# Tuning a nanobody against a HIT domain protein

The starting design is this nanobody: QLQLVESGGGLVQAGGSMRLSCAASGTDEDYLMGWHRQAPGKQRELVAKIAEDRTAYDDSVKGRFTISRDNTKNTVYLQMNSLKVEDTAVYYCAAGSPIDLSKTYWGQGTQVTVSS

Its target is a HIT domain-containing protein from Streptomycetaceae: MKKCVFCAIAAGEAPAEIVREWDDAVAIRPRSGGCTDGHVFVLPRVHVEDAGTDIEVTVAVMRRAAELMAELPAANLITSKGVEATQSVFHLHVHIVPRRDGDDLPLPWTPQHEARAARTGATA

Modelled complex:
């Protein structure tokens, strides 16, 4: 099936745990095992590929992501464009990742930096 | 439960070609799929990945390797051309769900040996 999974979720055609709904967006939980407890995605109901595709859609999605972030004592908002940045579904979504002391969750660039350094022999 | 089975490895002369296959079972959704490799004494490294119709490659294999997917068979391929002795490694298929972020699923690995 080649239909966009996030479009199907927003239309109620695929199962998802919906955390919050707006006229222009939905927030869902990962089906299993987010990065941290409380990890959710916010995605627009309109299909755009990434945050650079339609600025007005991005602003609307980020407004909703910010509303959810405001409810948390600490969090990262992360969105990606392109397979090189680990994007796997080409429907804009913003990760809201709650953070806690000692959670040991690396930032997205840490593994790439370490892997590149090891490949070039630049590691001290 | 997603399961990945690699096949297609073996012995090949330098300059030769080989195609690896990774059959996925236990799911009907599109996964971010990829190939990694691990040479003796080295860490596992990314070779190629595919999401929908978009691909990315490690610089060391660009122009020589092609990743592709047949969604009707739920199978991912790695076409390896112009093989070098340095490509000798165990090749692992990997998969991640776009909505299940906690785990990368790995296959058992298939040995590729490139002789000079």
């Amino acid at each position: 099936m080649k239909k966009c999974v996030f479009c199907a979720i927003a239309a109620g055609e695929a199962p998802a745990e919906i955390v919050r709904e707006w006229d222009d967006a939905v927030a869902i939980r990962p089906r299993s095992g987010g990065c941290t407890d409380g990890h959710v995605f916010v995605l627009p109901r309109v299909h755009v590929e990434d945050a650079g595709t339609d600025i007005e859609v991005t602003v609307a999605v980020m407004r909703r992501a910010a509303e959810l972030m405001a409810e948390l004592p600490a969090a990262n908002l992360i969105t990606s464009k392109g397979v090189e940045a680990t994007q796997s579904v080409f429907h804009l979504h913003v990760h809201i990742v709650p953070r806690r002391d000692g959670d040991d969750l690396p930032l997205p660039w840490t593994p790439q930096h370490e892997a590149r350094a090891a490949r070039t022999g630049a590691t001290a | 439960q997603l399961q990945l089975v690699e096949s297609g490895g073996g012995l090949v002369q330098a300059g030769g070609s080989m195609r690896l296959s990774c059959a996925a079972s236990g799911t009907d959704e599109d996964y971010l799929m990829g190939w990694h490799r691990q040479a003796p004494g080295k860490q596992r490294e990314l070779v190629a990945k595919i999401a929908e119709d978009r691909t990315a490659y490690d610089d060391s294999v660009k122009g020589r390797f092609t990743i592709s997917r047949d969604n009707t068979k739920n199978t991912v391929y790695l076409q390896m051309n112009s093989l070098k002795v340095e490509d000798t490694a165990v090749y692992y298929c990997a998969a991640g769900s776009p909505i299940d972020l906690s785990k990368t699923y790995w296959g058992q690995g298939t040995q590729v040996t490139v002789s000079s």

Residues are numbered sequentially along each chain, not by an antibody scheme. The binder's CDR2 lies against target V83, E84, S88 and F90 and forms a salt bridge with target E49. CDR3 reaches from target V89 to F6, R31 and F41, while CDR1 meets target R31 and S88.

Every structure here, and every verdict on whether binding rises, falls or holds, is computed rather than measured. Each round mutates the parent sequence, meaning the best design so far.

## Round 1

Binder R54 pairs with target E49 and rests on F90, while binder D100 hydrogen-bonds to target S32. What are R to N at position 54 and D to I at position 100 likely to do to binding?

Likely diminish it. The variant has no reliable pose, so the loss of those polar interactions is only a possible cause.

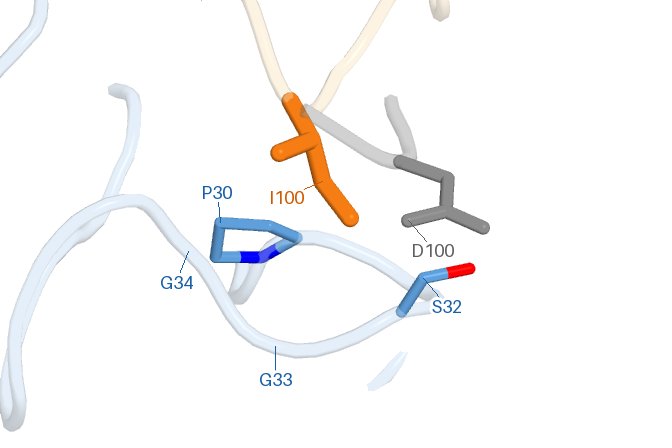
D to I at position 100 near target P30, S32, G33 and G34, with the old side chain gray, the new one orange and target residues blue. Dashes in these pictures mark polar contacts in a single prediction; the description keeps to bonds found in a majority of the models.

## Round 2

Binder G96 has no lasting target contact, and binder I99 touches target F6 and R31. Do G to T at position 96 and I to W at position 99 improve predicted binding, or are they a liability?

They improve it, and both enter the parent sequence. W99 spreads across target F6, I28, P30, R31 and F41, although binder E29 and D100 lose their partners. T96 makes no steady contact. The broad indole ring plausibly covers this largely nonpolar patch better, but the pairing leaves the credit undivided.

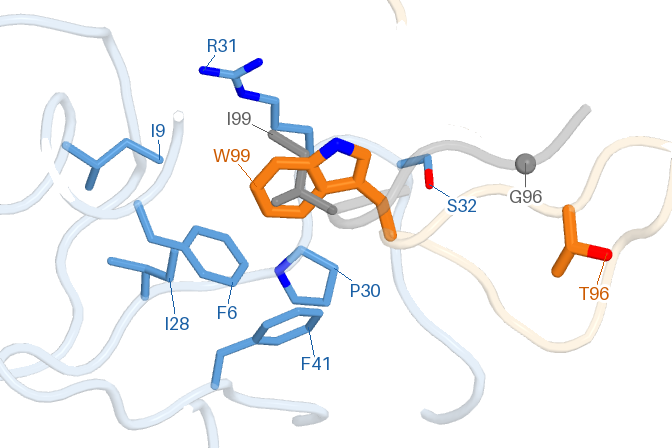
I to W at position 99 and G to T at position 96, with target F6, I28, P30, R31 and F41.

## Round 3

Binder K49 lies against target V83 and E84, hydrogen-bonding to the V83 backbone, and binder A51 touches target S88 and F90. With K to R at position 49 and A to R at position 51, does predicted binding drop?

Yes, steeply. No trustworthy pose emerges, but two bulky arginines may crowd the place where CDR2 meets this target loop.

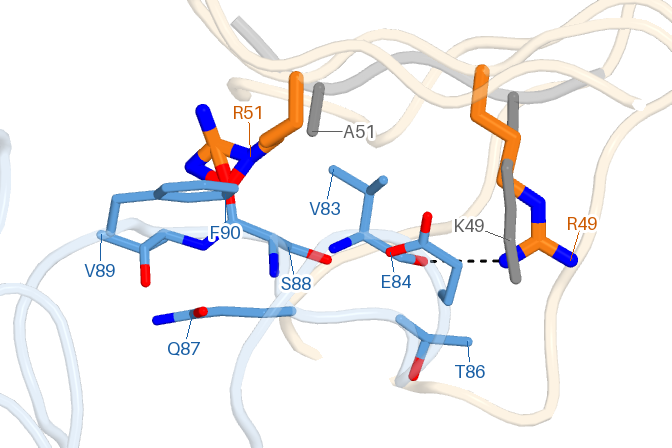
A to R at position 51 and K to R at position 49, with target V83, E84, S88 and F90.

## Round 4

Binder L32 sits against target V83 and T86, and binder K49 bonds to the V83 backbone. Would L to N at position 32 and K to Y at position 49 improve on the parent sequence?

No, they are a large predicted setback, with no dependable pose to inspect. Asparagine may sacrifice nonpolar packing, and a rigid tyrosine may be unable to copy lysine's hydrogen bond.

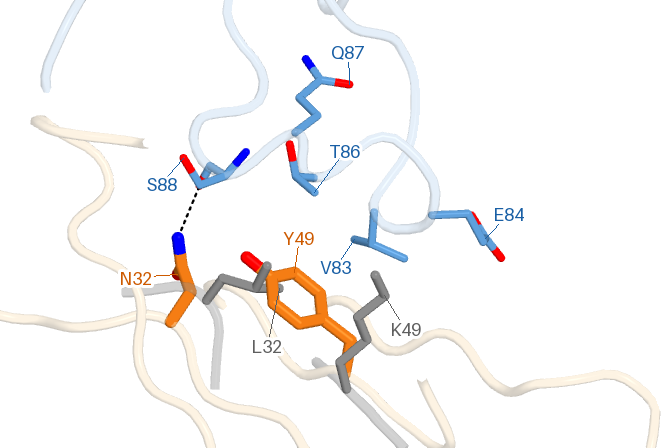
K to Y at position 49 and L to N at position 32, with target V83, E84 and T86.

## Round 5

Binder P98 touches target V89, while binder K103 has no regular partner. Would you regret ordering P to D at position 98 with K to R at position 103?

No, predicted binding improves, and both mutations are kept. D98 nestles against target Q87, S88, V89 and H93, hydrogen-bonding to the S88 and V89 backbone and the S88 and H93 side chains. Binder D28 also gains a salt bridge to target R31. A carboxylate probably suits this cluster of hydrogen-bond donors. R103 finds no steady contact, though it may contribute indirectly.

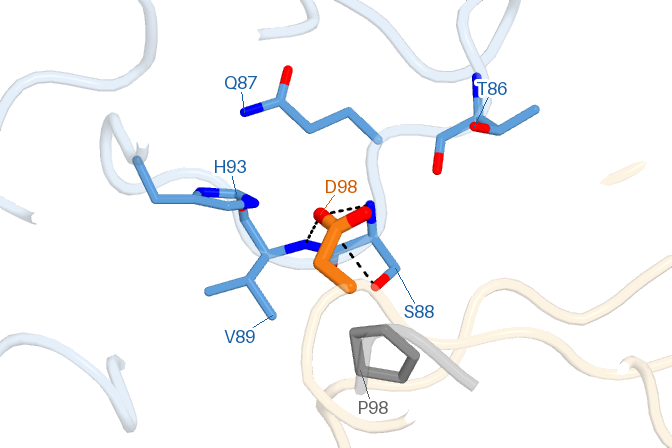
P to D at position 98, with target Q87, S88, V89 and H93.

## Round 6

Binder E52 and R54 both lean on target F90, and R54 pairs with target E49. Would E to S at position 52 and R to P at position 54 be expected to weaken binding?

Yes, greatly. S52 has no stable contact, and P54 touches target V83 instead. Binder D30 gains a salt bridge to target K2, while binder D28 loses its own. Giving up the hold on target E49 and F90 is the likely cost.

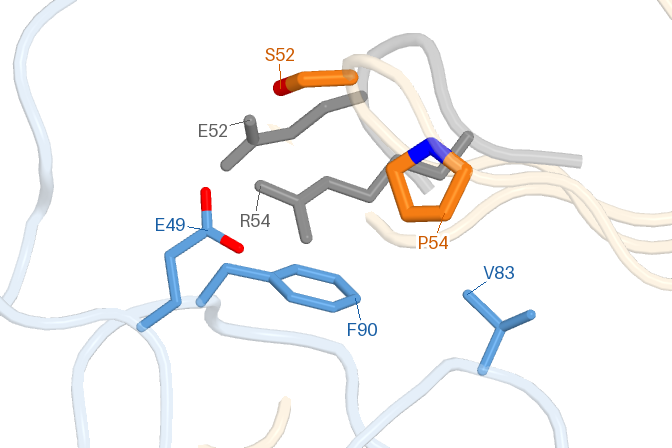
R to P at position 54 and E to S at position 52, with target E49, V83 and F90.

## Round 7

Binder S97 grazes target S88, while binder W99 now covers target V5, F6, I9, P30, R31 and F41. What are S to W at position 97 and W to Q at position 99 likely to do to binding?

Likely weaken it. W97 reaches target R31, but Q99 keeps only target F6 and F41, and binder D28 loses its salt bridge. A ring at 97 apparently cannot replace the ring at 99.

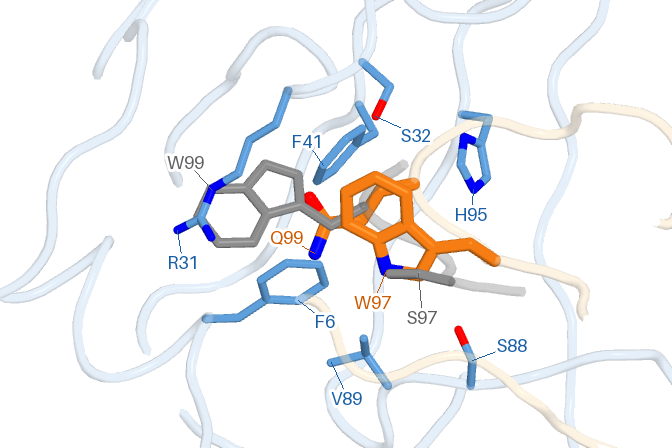
W to Q at position 99 and S to W at position 97, with target F6, R31, F41 and S88.

## Round 8

Binder W99 covers the patch around target F6, and binder S102 brushes target S32 and G33. Do W to I at position 99 and S to G at position 102 help or hurt predicted binding?

Neither; it is about level, and the parent sequence stays. I99 retains target V5, F6 and R31, and G102 skims target G34. Binder D30 picks up target V5 as the binder's D28 bridge disappears. The contacts do not clearly explain why the smaller footprint is tolerated.

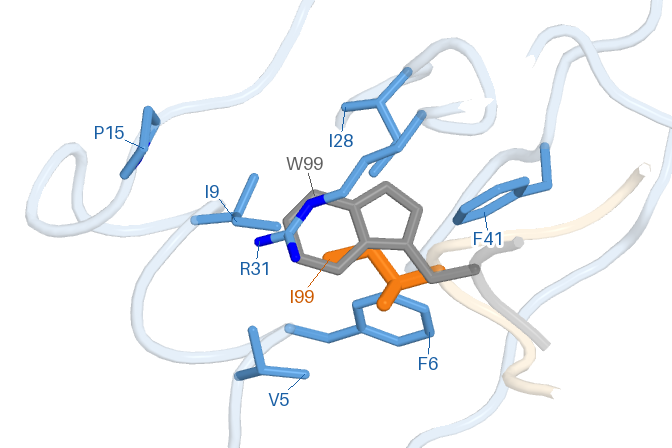
W to I at position 99, with target V5, F6, I9, R31 and F41.

## Round 9

Binder S97 has little contact with target S88, whereas binder D98 hydrogen-bonds to target S88, V89 and H93. With S to L at position 97 and D to E at position 98, does modelled binding drop?

Yes, it drops, and the pose shifts. E98 bonds to target S88, H93 and H95, and L97 grazes target S32, but binder W99 leaves target V5 and F6. The larger side chains may find partners at the expense of neighbouring packing.

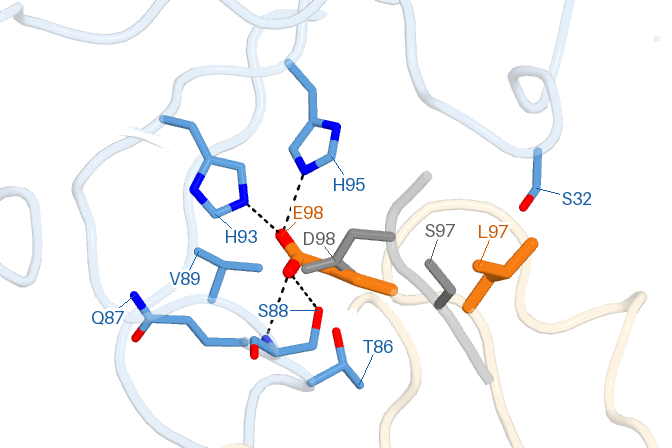
D to E at position 98 and S to L at position 97, with target S32, S88, H93 and H95 and the old binder overlaid on the new pose.

## Round 10

Binder S97 only skims target S88. Would S to Q at position 97 improve on the parent sequence?

No, it is a predicted setback. Q97 hardly engages target R31 and S88, while binder D28 loses its bridge and binder D98 stops packing against target V89. Extra length here seems to disturb nearby contacts.

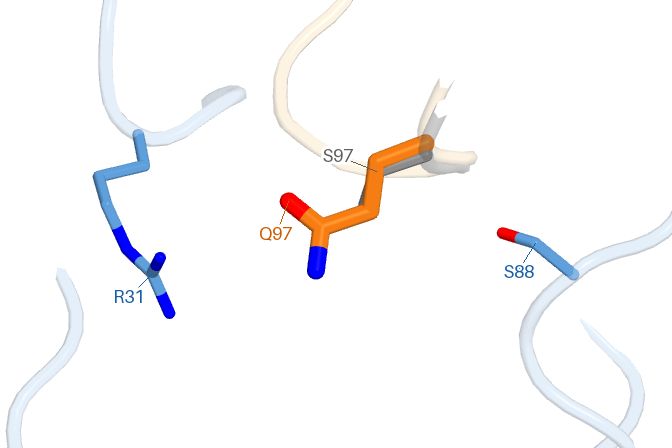
S to Q at position 97, with target R31 and S88.

## Round 11

Binder R54 holds target E49 and F90, and binder W99 spans the target's F6 patch. Would you regret ordering R to Y at position 54 with W to I at position 99?

Probably, since predicted binding worsens. Y54 keeps target F90 but offers E49 a hydrogen bond in place of a salt bridge. I99 touches target F6, V89 and H93. Both the lost charge and the lost indole could matter.

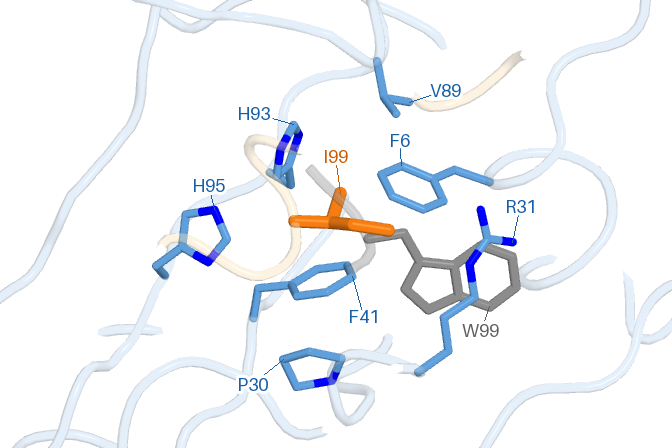
W to I at position 99, with target F6, F41, V89 and H93.

## Round 12

Binder L32 rests on target V83, T86 and S88, while binder S102 just reaches target S32 and G33. Would L to K at position 32 and S to R at position 102 be expected to weaken binding?

Yes, by a wide margin. K32 and R102 hydrogen-bond to the backbone of target T86 and G34, respectively. However, K32 leaves target V83, and binder W99 leaves target F41. The new polar bonds seemingly do not repay the lost nonpolar packing.

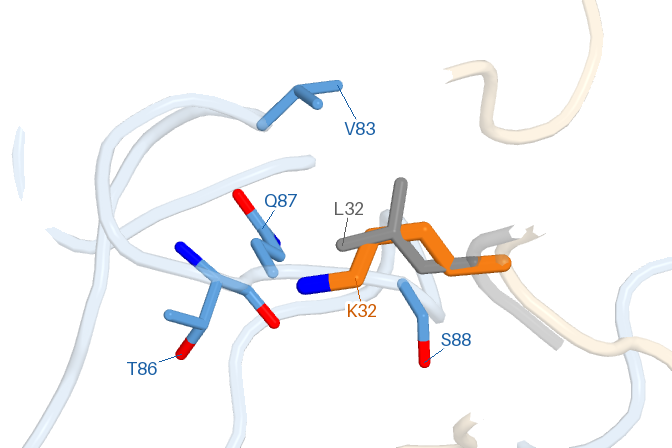
L to K at position 32, with target V83, T86 and S88.

## Round 13

Binder S97 brushes target S88, and binder D100 hydrogen-bonds to target S32. What are S to N at position 97 and D to G at position 100 likely to do to binding?

Likely reduce it. Both new residues make only glancing contacts, and binder D98 and W99 lose hydrogen bonds to the backbone of target V89 and R31, respectively. Glycine may loosen CDR3, though asparagine could also disturb it.

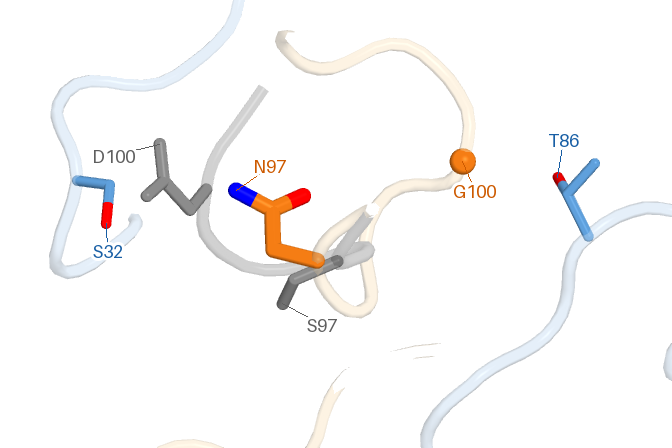
D to G at position 100 and S to N at position 97, with target S32 and T86 and the old binder overlaid on the new pose.

## Round 14

Binder D98 bonds to the target's S88 loop, and binder W99 covers its F6 patch. Are D to E at position 98 and W to I at position 99 a predicted gain or a liability?

A severe liability. E98 keeps the hydrogen bonds but packs only against target Q87, while I99's packing shrinks to target V5 and F6. A poorer fit at adjacent positions may compound the damage.

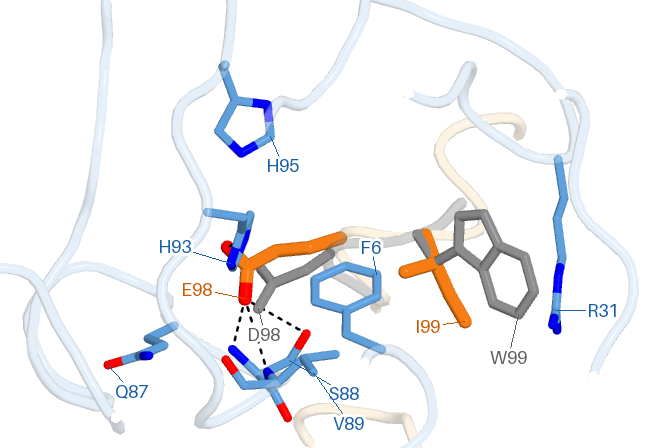
D to E at position 98 and W to I at position 99, with target F6, Q87, S88 and H93.

## Round 15

Binder W99 touches target R31 as well as the nonpolar residues around F6. With W to K at position 99, does computed binding fall?

Yes, it falls. K99 touches target F6 and V89 and brings a positive charge close to target R31. Repulsion and reduced nonpolar coverage are both plausible causes.

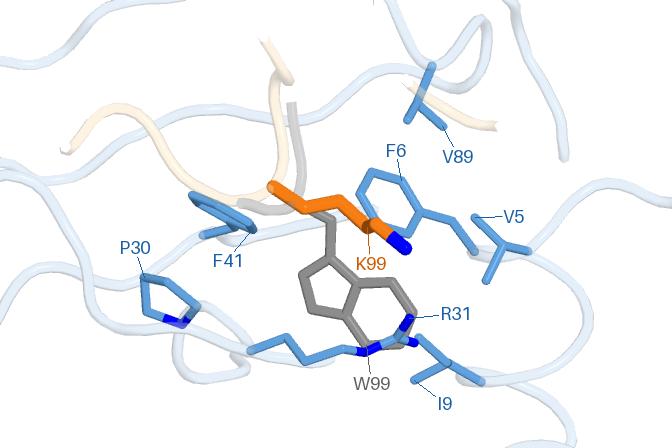
W to K at position 99, with target F6, R31, F41 and V89.

## Round 16

Binder D30 forms a salt bridge with target R31, and its backbone hydrogen-bonds to target S88. Would D to N at position 30 improve on the parent sequence?

Yes, it is a predicted improvement and is carried forward. N30 keeps the backbone bond and settles against target V5 and V89, while binder D100 takes up a salt bridge with R31. A neutral amide probably sits more easily beside those valines than a charge does.

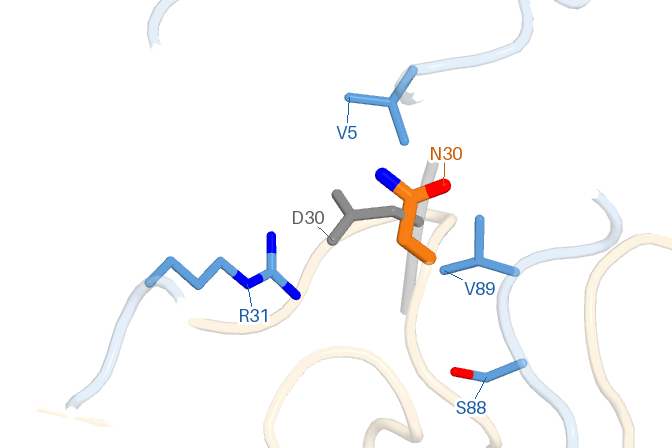
D to N at position 30, with target V5, R31, S88 and V89.

## Round 17

Binder R54 still pairs with target E49 and lies on F90. Would R to N at position 54, on its own, be expected to weaken binding?

Yes, sharply. N54 touches target V83 and F90 but no longer engages E49. Because the F90 contact survives, the salt bridge looks like the important loss.

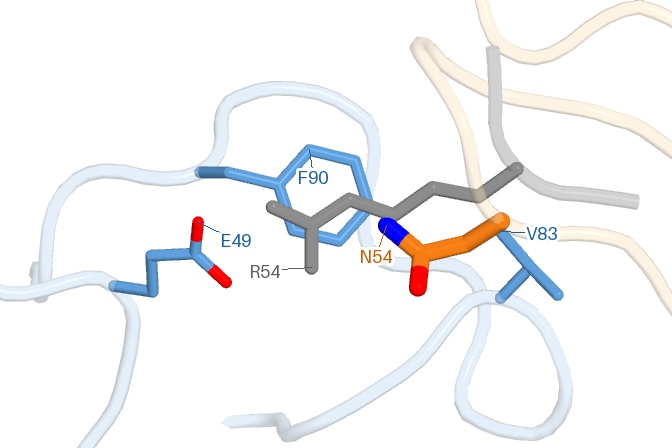
R to N at position 54, with target E49, V83 and F90.

## Round 18

Binder S97 lightly meets target R31 and S88, and binder W99 fills the target's F6 patch. What are S to N at position 97 and W to I at position 99 likely to do to binding?

Likely lower it. N97 merely grazes target S88, I99 touches target F6, F41 and V89, and binder D100 loses its salt bridge. Position 97 seems to offer nothing to offset the smaller side chain at 99.

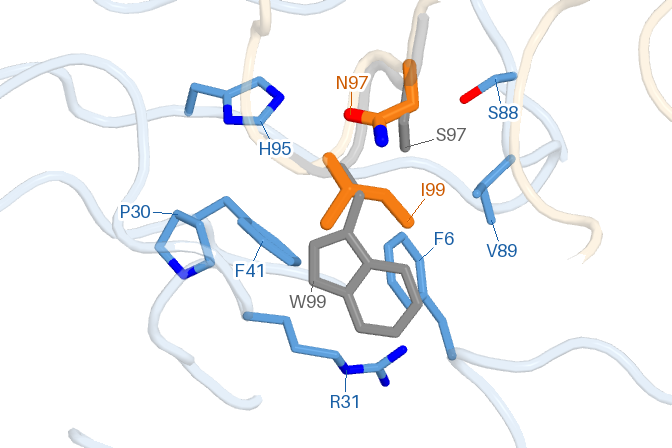
W to I at position 99 and S to N at position 97, with target F6, R31, F41, S88 and V89.

## Round 19

Binder W99 lies against target V5, F6, I9, P30, R31 and F41. Does W to I at position 99 alone improve predicted binding, or is it a liability?

It is a liability. I99 packs only against target F6, with a backbone hydrogen bond to R31. Binder D28 loses its bridge, and binder N30 leaves target V89. Tryptophan's breadth appears to help, although round 8 suggests that its advantage depends on the surrounding sequence.

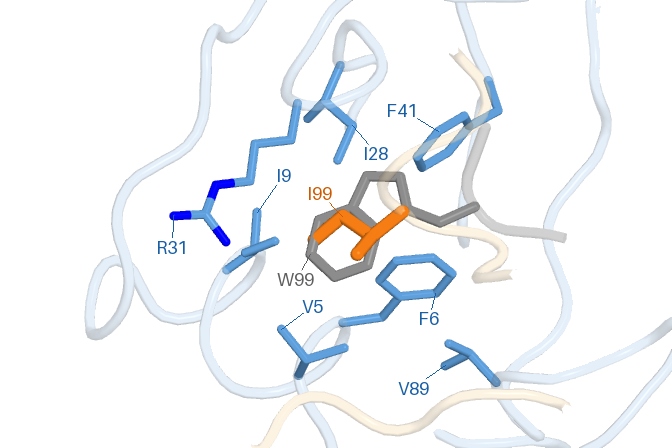
W to I at position 99, with target V5, F6, I9, R31, F41 and V89.

## What the target wants

The best design is the one from round 16: QLQLVESGGGLVQAGGSMRLSCAASGTDENYLMGWHRQAPGKQRELVAKIAEDRTAYDDSVKGRFTISRDNTKNTVYLQMNSLKVEDTAVYYCAATSDWDLSRTYWGQGTQVTVSS

It carries D to N at position 30, G to T at position 96, P to D at position 98, I to W at position 99 and K to R at position 103. It is predicted to bind far better than the start, with moderate confidence in the modelled interface.

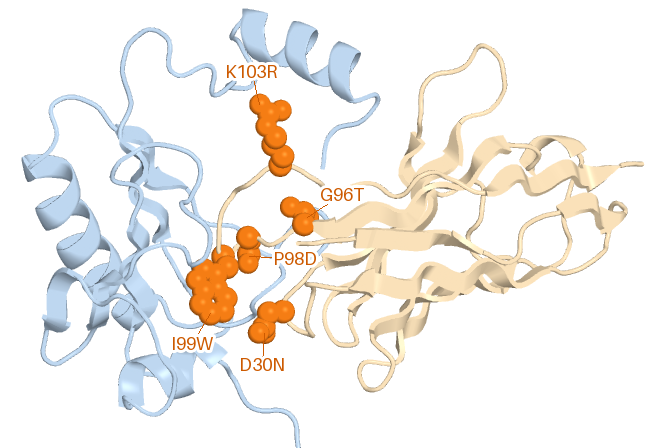
The whole final complex, with the target pale blue, the binder pale orange and side chains that differ from the start as orange spheres.

The predictions favor an interface built on binder positions 54, 98 and 99. Arginine at 54 pairs with target E49 and rests on F90. Aspartate at 98 accepts hydrogen bonds from target S88, V89 and H93, and tryptophan at 99 covers the nonpolar patch around target F6 and F41.

Around these, they favor a neutral asparagine at binder position 30, with binder D28 and D100 meeting the charge of target R31. They also favor keeping the binder's nonpolar L32, hydrogen-bonding K49 and small A51 against the target loop from V83 to F90. The evidence for these three, as for positions 98 and 100, comes only from paired mutations. Binder T96 and R103 have no demonstrated role of their own.

The predictions argue against enlarging binder S97, lengthening the acid at 98, placing a positive charge at 99 beside target R31, or giving up the salt bridge at 54.